Student: Which surface of the target does this minibinder cover? The target is methylated-DNA--protein-cysteine methyltransferase from Pyrococcus abyssi.

Target sequence: MLSCESFKIKGREIIICVIWEEGIQGIVYSLDGREFLEKQLSRLISMLNKRGVSLSLKERHSKYPELVFNVLTGKISNEEGFEELSLEGLTDFEIRVYSWLVKNVKRGEVITYGKVAKELKTSALAIGGAMKRNPYPIVVPCHRVVGKKDPWLYTPKPEYKKFLLEVEGWTS

Starting binder: NKSDSGYNDWMSDDNDANVDKEALANAIIQAIRRGGSPRVIEINIRYLARVSDDPELFRRIEEAKRANQ

This is the structural model for those sequences.
Amino acid sequence: MLSCESFKIKGREIIICVIWEEGIQGIVYSLDGREFLEKQLSRLISMLNKRGVSLSLKERHSKYPELVFNVLTGKISNEEGFEELSLEGLTDFEIRVYSWLVKNVKRGEVITYGKVAKELKTSALAIGGAMKRNPYPIVVPCHRVVGKKDPWLYTPKPEYKKFLLEVEGWTS
Amino acid sequence: NKSDSGYNDWMSDDNDANVDKEALANAIIQAIRRGGSPRVIEINIRYLARVSDDPELFRRIEEAKRANQ
Repeated sequence: MLSCESFKIKGREIIICVIWEEGIQGIVYSLDGREFLEKQLSRLISMLNKRGVSLSLKERHSKYPELVFNVLTGKISNEEGFEELSLEGLTDFEIRVYSWLVKNVKRGEVITYGKVAKELKTSALAIGGAMKRNPYPIVVPCHRVVGKKDPWLYTPKPEYKKFLLEVEGWTS
Repeated sequence: NKSDSGYNDWMSDDNDANVDKEALANAIIQAIRRGGSPRVIEINIRYLARVSDDPELFRRIEEAKRANQ
């Protein structure tokens, strides 16, 4: 299924789309209107198919867009949102990284790639790859993982990461 | 290494060269066969047309449409 809903936050419109069946299969959102949203939706669909995730894409109203928005605003925890994820198509490594982030990096906090890598006994490169491949933005808080010297370094569109952190009350 | 540039970037990145076009075509075909929304299917076909000129992908999509109505 596909469920989409628009919300207002910090004087901006956010559009949230959730792909789901028995749980959330993927999340996209846009601060830049529906045209950008639809582009990101197609990119998510491509990525999920490449991982063997089965997609129907029937349009249906659901709790999921509001649930994701409530994680963004802090009305519910990232851990509560994580329980709604299907985790289909993730590697064991990705599940380990995402569950660790949800449990250990709280709303309004940040952590460096190097520190996550140290805690999980892996490389910063592997953490960066897991962050890039995250199909559950907002719920899995990849935006809280930052570069050591420049939090925006290597982020092509840093305004989205910056927006999520500002909503959470983090300032550099 | 500076490969961290990939962090969460697929969501905010609009570089069409990074899209797996065959995976997108396969997802469209699967959605058609499972009775997915015609509106959502057309959104994805339109994006595929922006990123690919491979006629075989579109032929396979048209076959799936005919077979599934």

Tutor: The binder's two helices lie along the target helix bearing Lys39, Ser42, Arg43 and Lys50, and the following loop through Glu59. The binder's long N-terminal loop reaches toward target Val28 and Tyr29. All structures and outcomes here are computed predictions, so real binding may differ.

Student: What is expected of S5F/W10I, with the start as the baseline?

Tutor: Binding is likely impaired. Binder Trp10 rests against target Val28, Arg43, Leu44 and Met47 and hydrogen-bonds to the backbone of Lys132 and Asn134. Isoleucine, smaller and without the indole NH, loses Val28 and those bonds. That may outweigh the contacts binder Phe5 gains on the target helix.

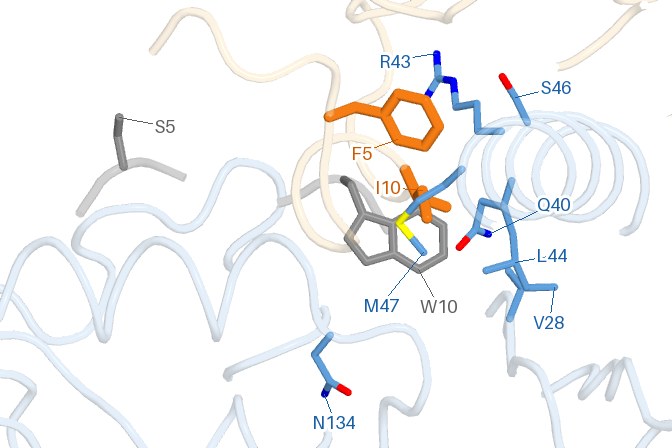
W10I and S5F near target Val28, Arg43, Met47 and Asn134, with old side chains gray, new ones orange and target residues blue. Each close-up shows one of several predicted models, with close polar atoms joined by dashes; some don't hold up in repeat predictions, and the text doesn't count them.

Student: Does Y7S/D13Y leave binding intact?

Tutor: Yes, predicted binding is essentially untouched. Binder Ser7 makes a backbone hydrogen bond to target Lys132, and binder Tyr13 meets target Phe36 and Tyr160. The pose shifts, however, and binder Trp10 leaves target Val28, so gains and losses may cancel.

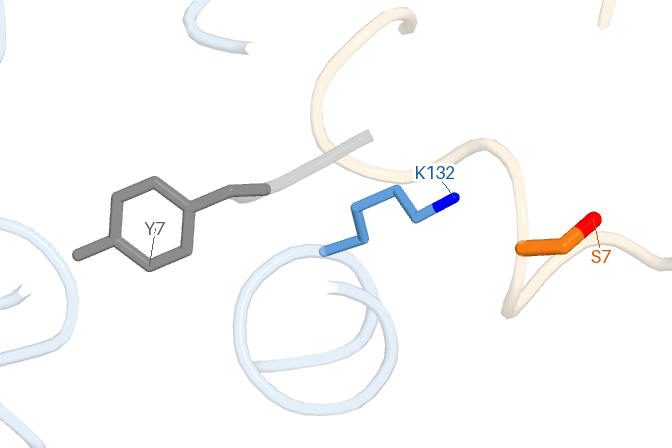
Y7S near target Lys132, with the old binder overlaid on the new pose.

Student: Is D13E/Q30E favourable?

Tutor: It is predicted to be neutral. Binder Glu13 adds salt bridges to target Arg43 and Lys132, though exposed ion pairs often bring little. Binder Glu30 lacks glutamine's amide donor and trades a hydrogen bond with target Leu55's backbone for one with Ser54.

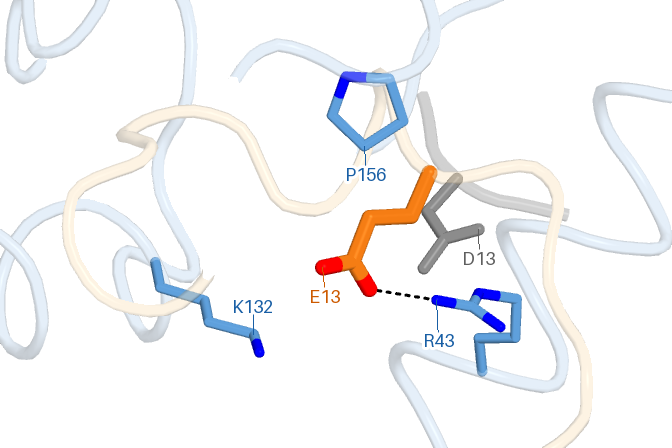
D13E beside target Arg43, Lys132 and Pro156.

Student: Is K2R/M11Q a neutral change?

Tutor: Probably not, as the prediction leans detrimental. Binder Arg2 only grazes target Leu125. Binder Met11 lies against target Tyr29 and Tyr160, while glutamine hydrogen-bonds to Tyr29's backbone but loses Tyr160. These aromatic neighbours may prefer a nonpolar partner.

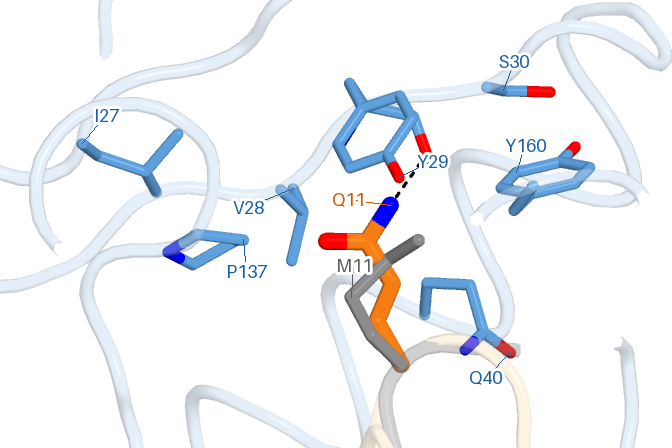
M11Q among target Val28, Tyr29, Gln40 and Tyr160.

Student: Before I order D13E/R34K, does it hurt binding?

Tutor: No, it is predicted to help, and this variant becomes the baseline. Binder Glu13 now reaches target Phe36 and pairs with Lys157. Binder Lys34 keeps arginine's contact with target Ser56 and adds a hydrogen bond to Ser54. Either mutation could contribute.

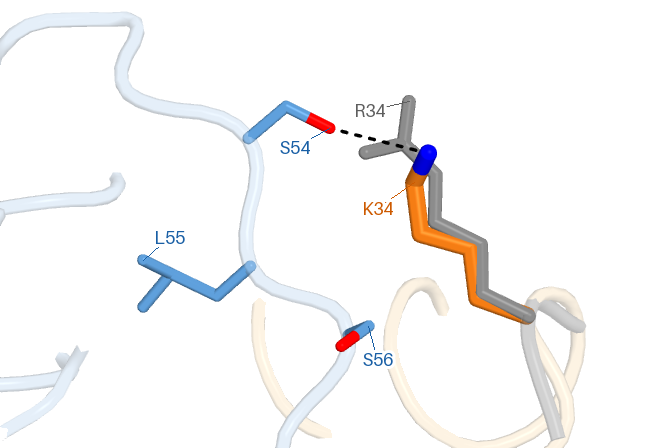
R34K beside target Ser54, Leu55 and Ser56.

Student: How should L24Y/Y47D compare with that baseline?

Tutor: Binding is likely far weaker, and the binder cannot be placed reliably. In the baseline, binder Leu24 touches target Ser46, and binder Tyr47 spans target Lys39, Ser42 and Arg43. Crowding at the first site or losing the ring at the second could be responsible.

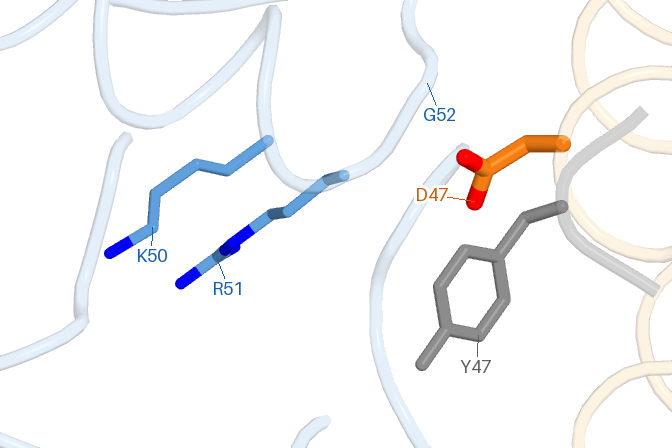
Y47D with target Lys50, Arg51 and Gly52, the old binder overlaid on the new pose.

Student: Does binding hold up with Q30M/Y47T?

Tutor: No, predicted binding is impaired. Binder Met30 still touches target Ser54 but cannot hydrogen-bond to Leu55's backbone. Binder Thr47 keeps target Ser42 but falls short of Lys39 and Arg43, suggesting that tyrosine's reach matters.

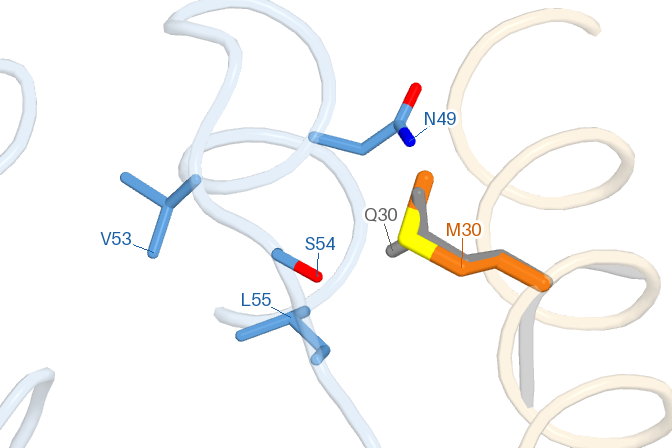
Q30M near target Asn49, Val53, Ser54 and Leu55.

Student: Would Y7W/D16Q be a favourable change?

Tutor: Yes, it is modelled as favourable and becomes the baseline. Binder Trp7 gives up tyrosine's contact with target Thr155 and merely brushes Gln40, Met131 and Lys132. Binder Gln16 replaces salt bridges to target Lys39 and Arg43 with a backbone hydrogen bond to Arg43. These contacts don't explain the gain.

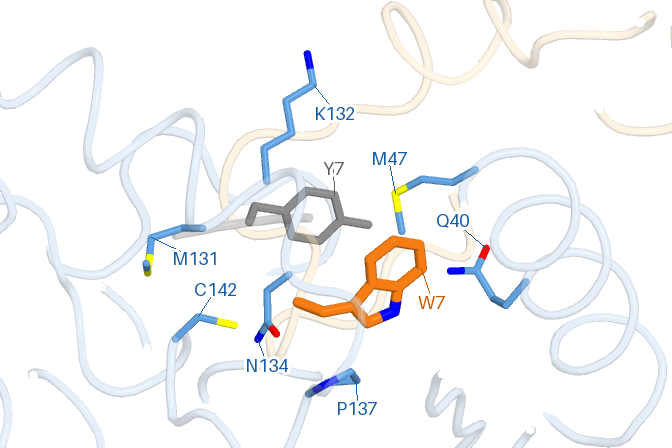
Y7W near target Gln40, Met131 and Lys132, with the old binder overlaid on the new pose.

Student: Is D4S/K34R neutral for binding?

Tutor: No, it is predicted to be severely detrimental, with no dependable placement. Binder Asp4 has no stable partner, while binder Lys34 hydrogen-bonds to target Ser54. The starting design accommodates arginine there, so the size of the drop is unexplained.

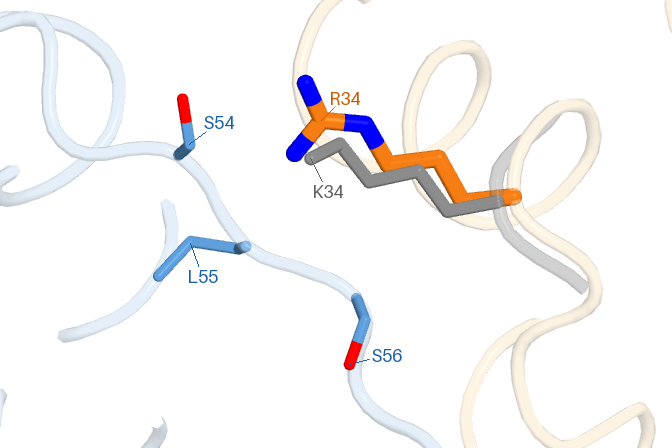
K34R beside target Ser54, Leu55 and Ser56.

Student: Does W7D/V19E hurt binding?

Tutor: Yes, binding is expected to suffer. Binder Asp7 finds no lasting partner, and binder Glu19 skims target Lys50, where valine skims Arg43 and Ser46. The pose shifts, separating binder Leu24 from target Ser46 and binder Tyr47 from target Arg43. The new charges may offer little in return.

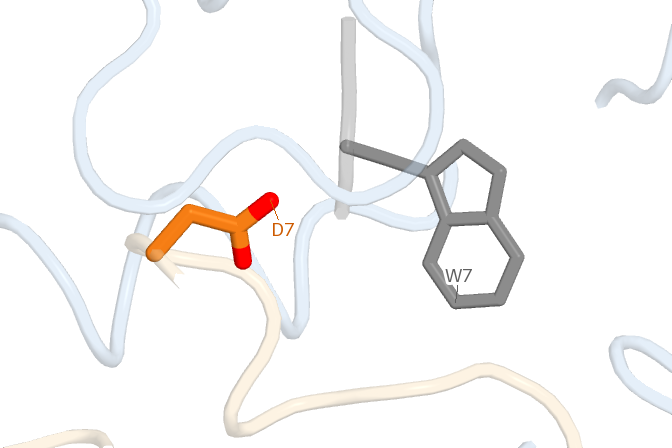
W7D, with the old binder overlaid on the new pose and no target residue close enough to draw.

Student: What is the expectation for K2R/D9S?

Tutor: Binding is likely comparable to the baseline. Neither binder position holds the target steadily before or after, which may explain the tolerance despite a shifted pose.

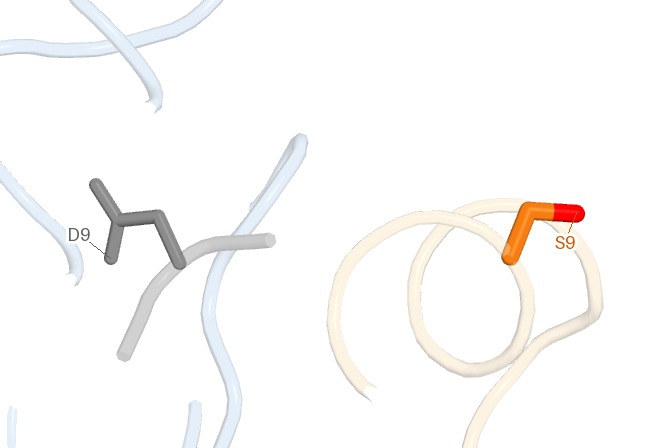
D9S, with the old binder overlaid on the new pose and no target residue within drawing range.

Student: Does D9V/G36Y preserve binding?

Tutor: No, predicted binding falls sharply, and the arrangement is uncertain. Binder Asp9 has no regular partner, but binder Gly36 lies between the helices, just grazing target Ser56, Leu57 and Lys58. That turn may need glycine's small size or backbone freedom.

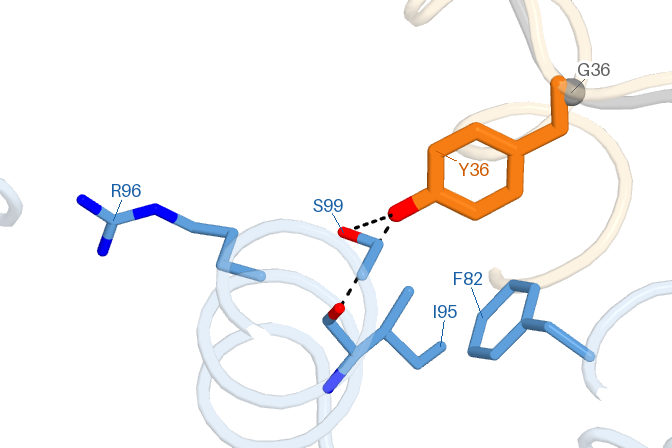
G36Y with target Phe82, Ile95, Arg96 and Ser99, the old binder overlaid on the new pose.

Student: Could you say whether K2S/W7Y is favourable?

Tutor: It is predicted to be strongly unfavourable, with no trustworthy pose. In the baseline, binder Lys2 has no steady contact and binder Trp7 only light ones, so the contacts offer no explanation.

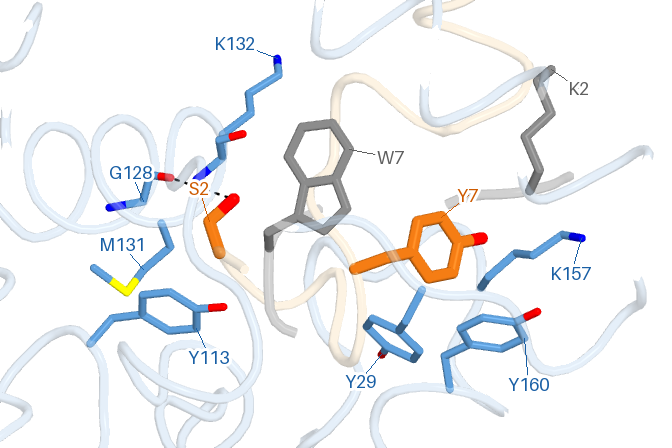
W7Y and K2S with target Tyr113, Met131 and Lys132, the old binder overlaid on the new pose.

Student: Is S5M/G6F neutral?

Tutor: Yes, it is modelled as neutral. Replacing glancing contacts, binder Met5 meets target Tyr154, and binder Phe6 meets target Tyr113, Ala124 and Leu125. The pose shifts and binder Leu24 and Tyr47 lose packing, perhaps offsetting the added hydrophobic contact.

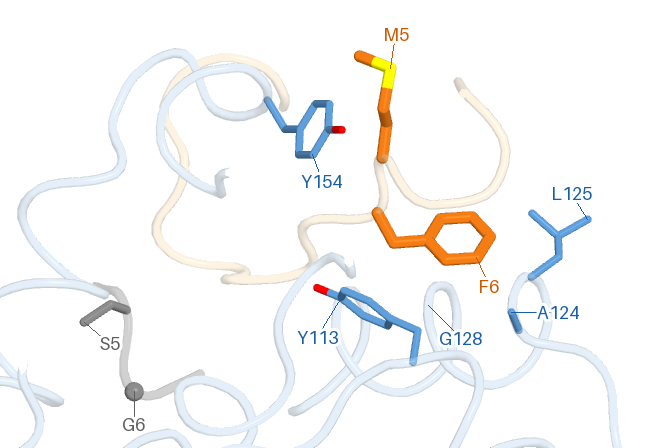
G6F and S5M near target Tyr113, Leu125 and Tyr154, with the old binder overlaid on the new pose.

Student: Before W10R/D20Y goes on an order sheet, does it hurt binding?

Tutor: Yes, predicted binding suffers greatly, and no reliable complex emerges. In this baseline, binder Trp10 lies against target Gly128 and Tyr154, and binder Asp20 forms a salt bridge with target Lys50. Losing the indole, the charge pair or both could account for it.

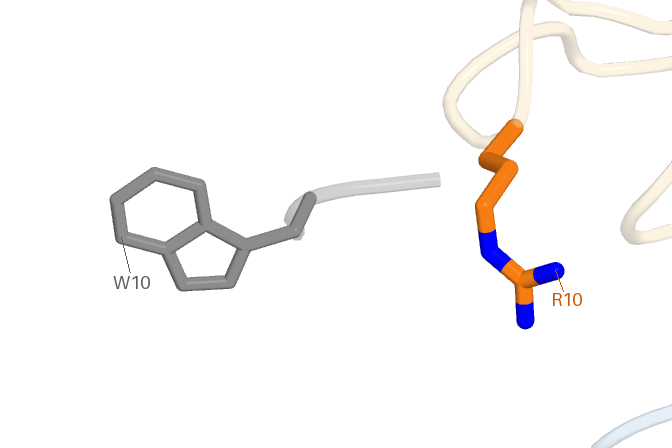
W10R, with the old binder overlaid on the new pose and no target residue near enough to show.

Student: How is K2S/D9S expected to fare?

Tutor: Likely on a par with the baseline. Both positions gain partners: binder Ser2 touches target Tyr154, and binder Ser9 touches target Lys132 and bonds through its backbone to Arg43. Binder Leu24 loses target Ser46, possibly balancing this. K2S is therefore not always harmful.

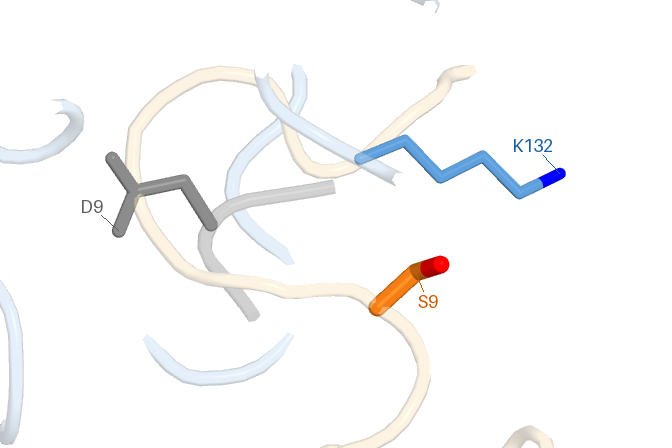
D9S near target Lys132, with the old binder overlaid on the new pose.

Student: Does N8W/Q16Y leave binding intact?

Tutor: No, it weakens modelled binding. Binder Trp8 loses asparagine's faint contacts, while binder Tyr16 trades the backbone bond to target Arg43 for packing against Lys132 and Pro156. The pose moves and binder Asp20, Leu24 and Tyr47 lose packing on the target helix, a plausible cost.

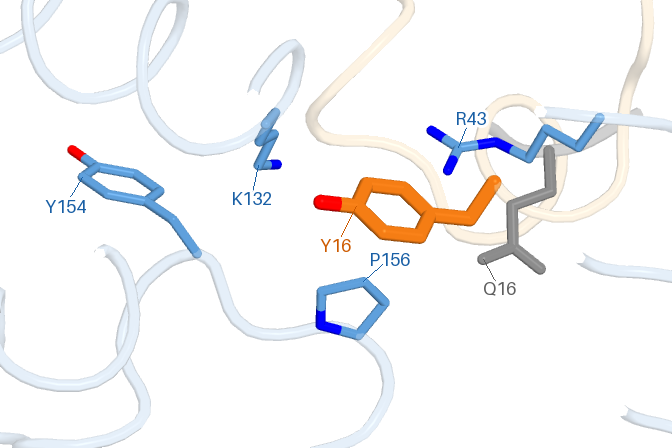
Q16Y among target Arg43, Lys132, Tyr154 and Pro156.

Student: Is W7Y/N44A a favourable change?

Tutor: Yes, it is predicted to be strongly favourable and becomes the baseline. Binder Tyr7 settles against target Thr155 and Pro156, replacing tryptophan's light contacts. Binder Ala44 gives up asparagine's hydrogen bond to target Ser42, and binder Leu24 gains target Ile45. Alanine is small and favours helices, so it may allow a closer fit. W7Y also appears in a much poorer variant, which points toward N44A, but neither mutation is isolated.

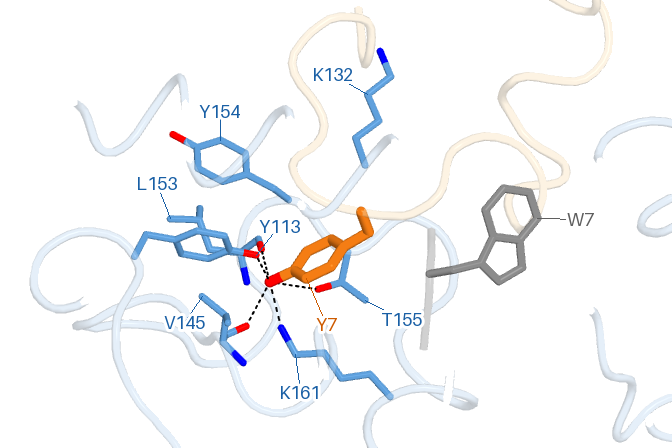
W7Y near target Tyr113, Tyr154 and Thr155, with the old binder overlaid on the new pose.

Student: Is N8V/G36W neutral as far as binding goes?

Tutor: No, it is predicted to be highly detrimental, leaving the pose unresolved. Binder Asn8 hydrogen-bonds to target Asn134's backbone in this baseline, which valine's side chain cannot do. A bulky ring replacing binder Gly36 may again disrupt the turn.

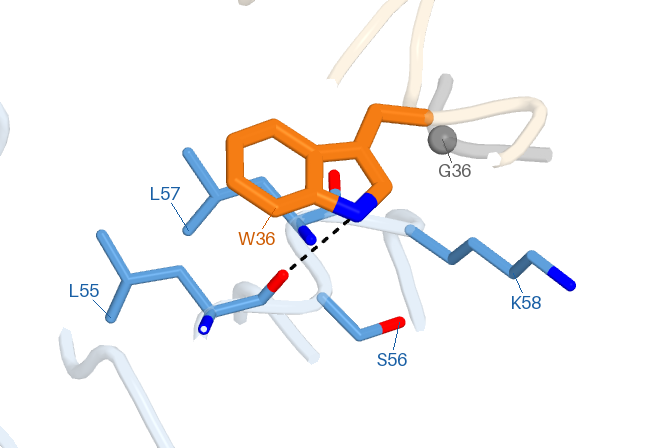
G36W beside target Leu55, Ser56, Leu57 and Lys58.

Student: Which variant ranks best overall?

Tutor: The one carrying D13E/D16Q/R34K/N44A, with binder Tyr7 as in the start. Its predicted binding is far better than the start's, and its interface is modelled confidently.

Final binder: NKSDSGYNDWMSEDNQANVDKEALANAIIQAIRKGGSPRVIEIAIRYLARVSDDPELFRRIEEAKRANQ

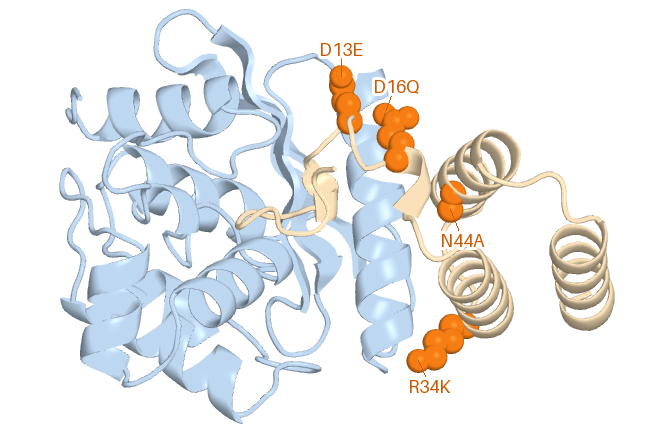
The whole final complex, with the target pale blue, the binder pale orange and side chains that differ from the start as orange spheres.

Student: What does this target want from a binder?

Tutor: In the binder's loop, the predictions favour a large aromatic, Trp10, against target Val28, Met47 and Pro137, and a nonpolar Met11 by target Tyr29 and Tyr160. Binder Glu13 and Gln16 accompany gains, though their roles are unclear.

Along the target helix, they favour an acidic binder Asp20 opposite target Lys50, an aliphatic binder Leu24 at target Ile45, and a small binder Ala44 beside the broad ring of binder Tyr47. Along the target loop, they favour hydrogen-bond donors, binder Gln30 and Lys34, near target Ser54 and Leu55. Binder Ser37, Arg39 and Val40 also hold that loop, but no variant tests them.

The predictions argue against bulk at binder Gly36, shrinking Trp10 or Tyr47, and adding N-terminal contacts at the expense of packing on the target helix. Since every variant pairs mutations, each preference remains an inference.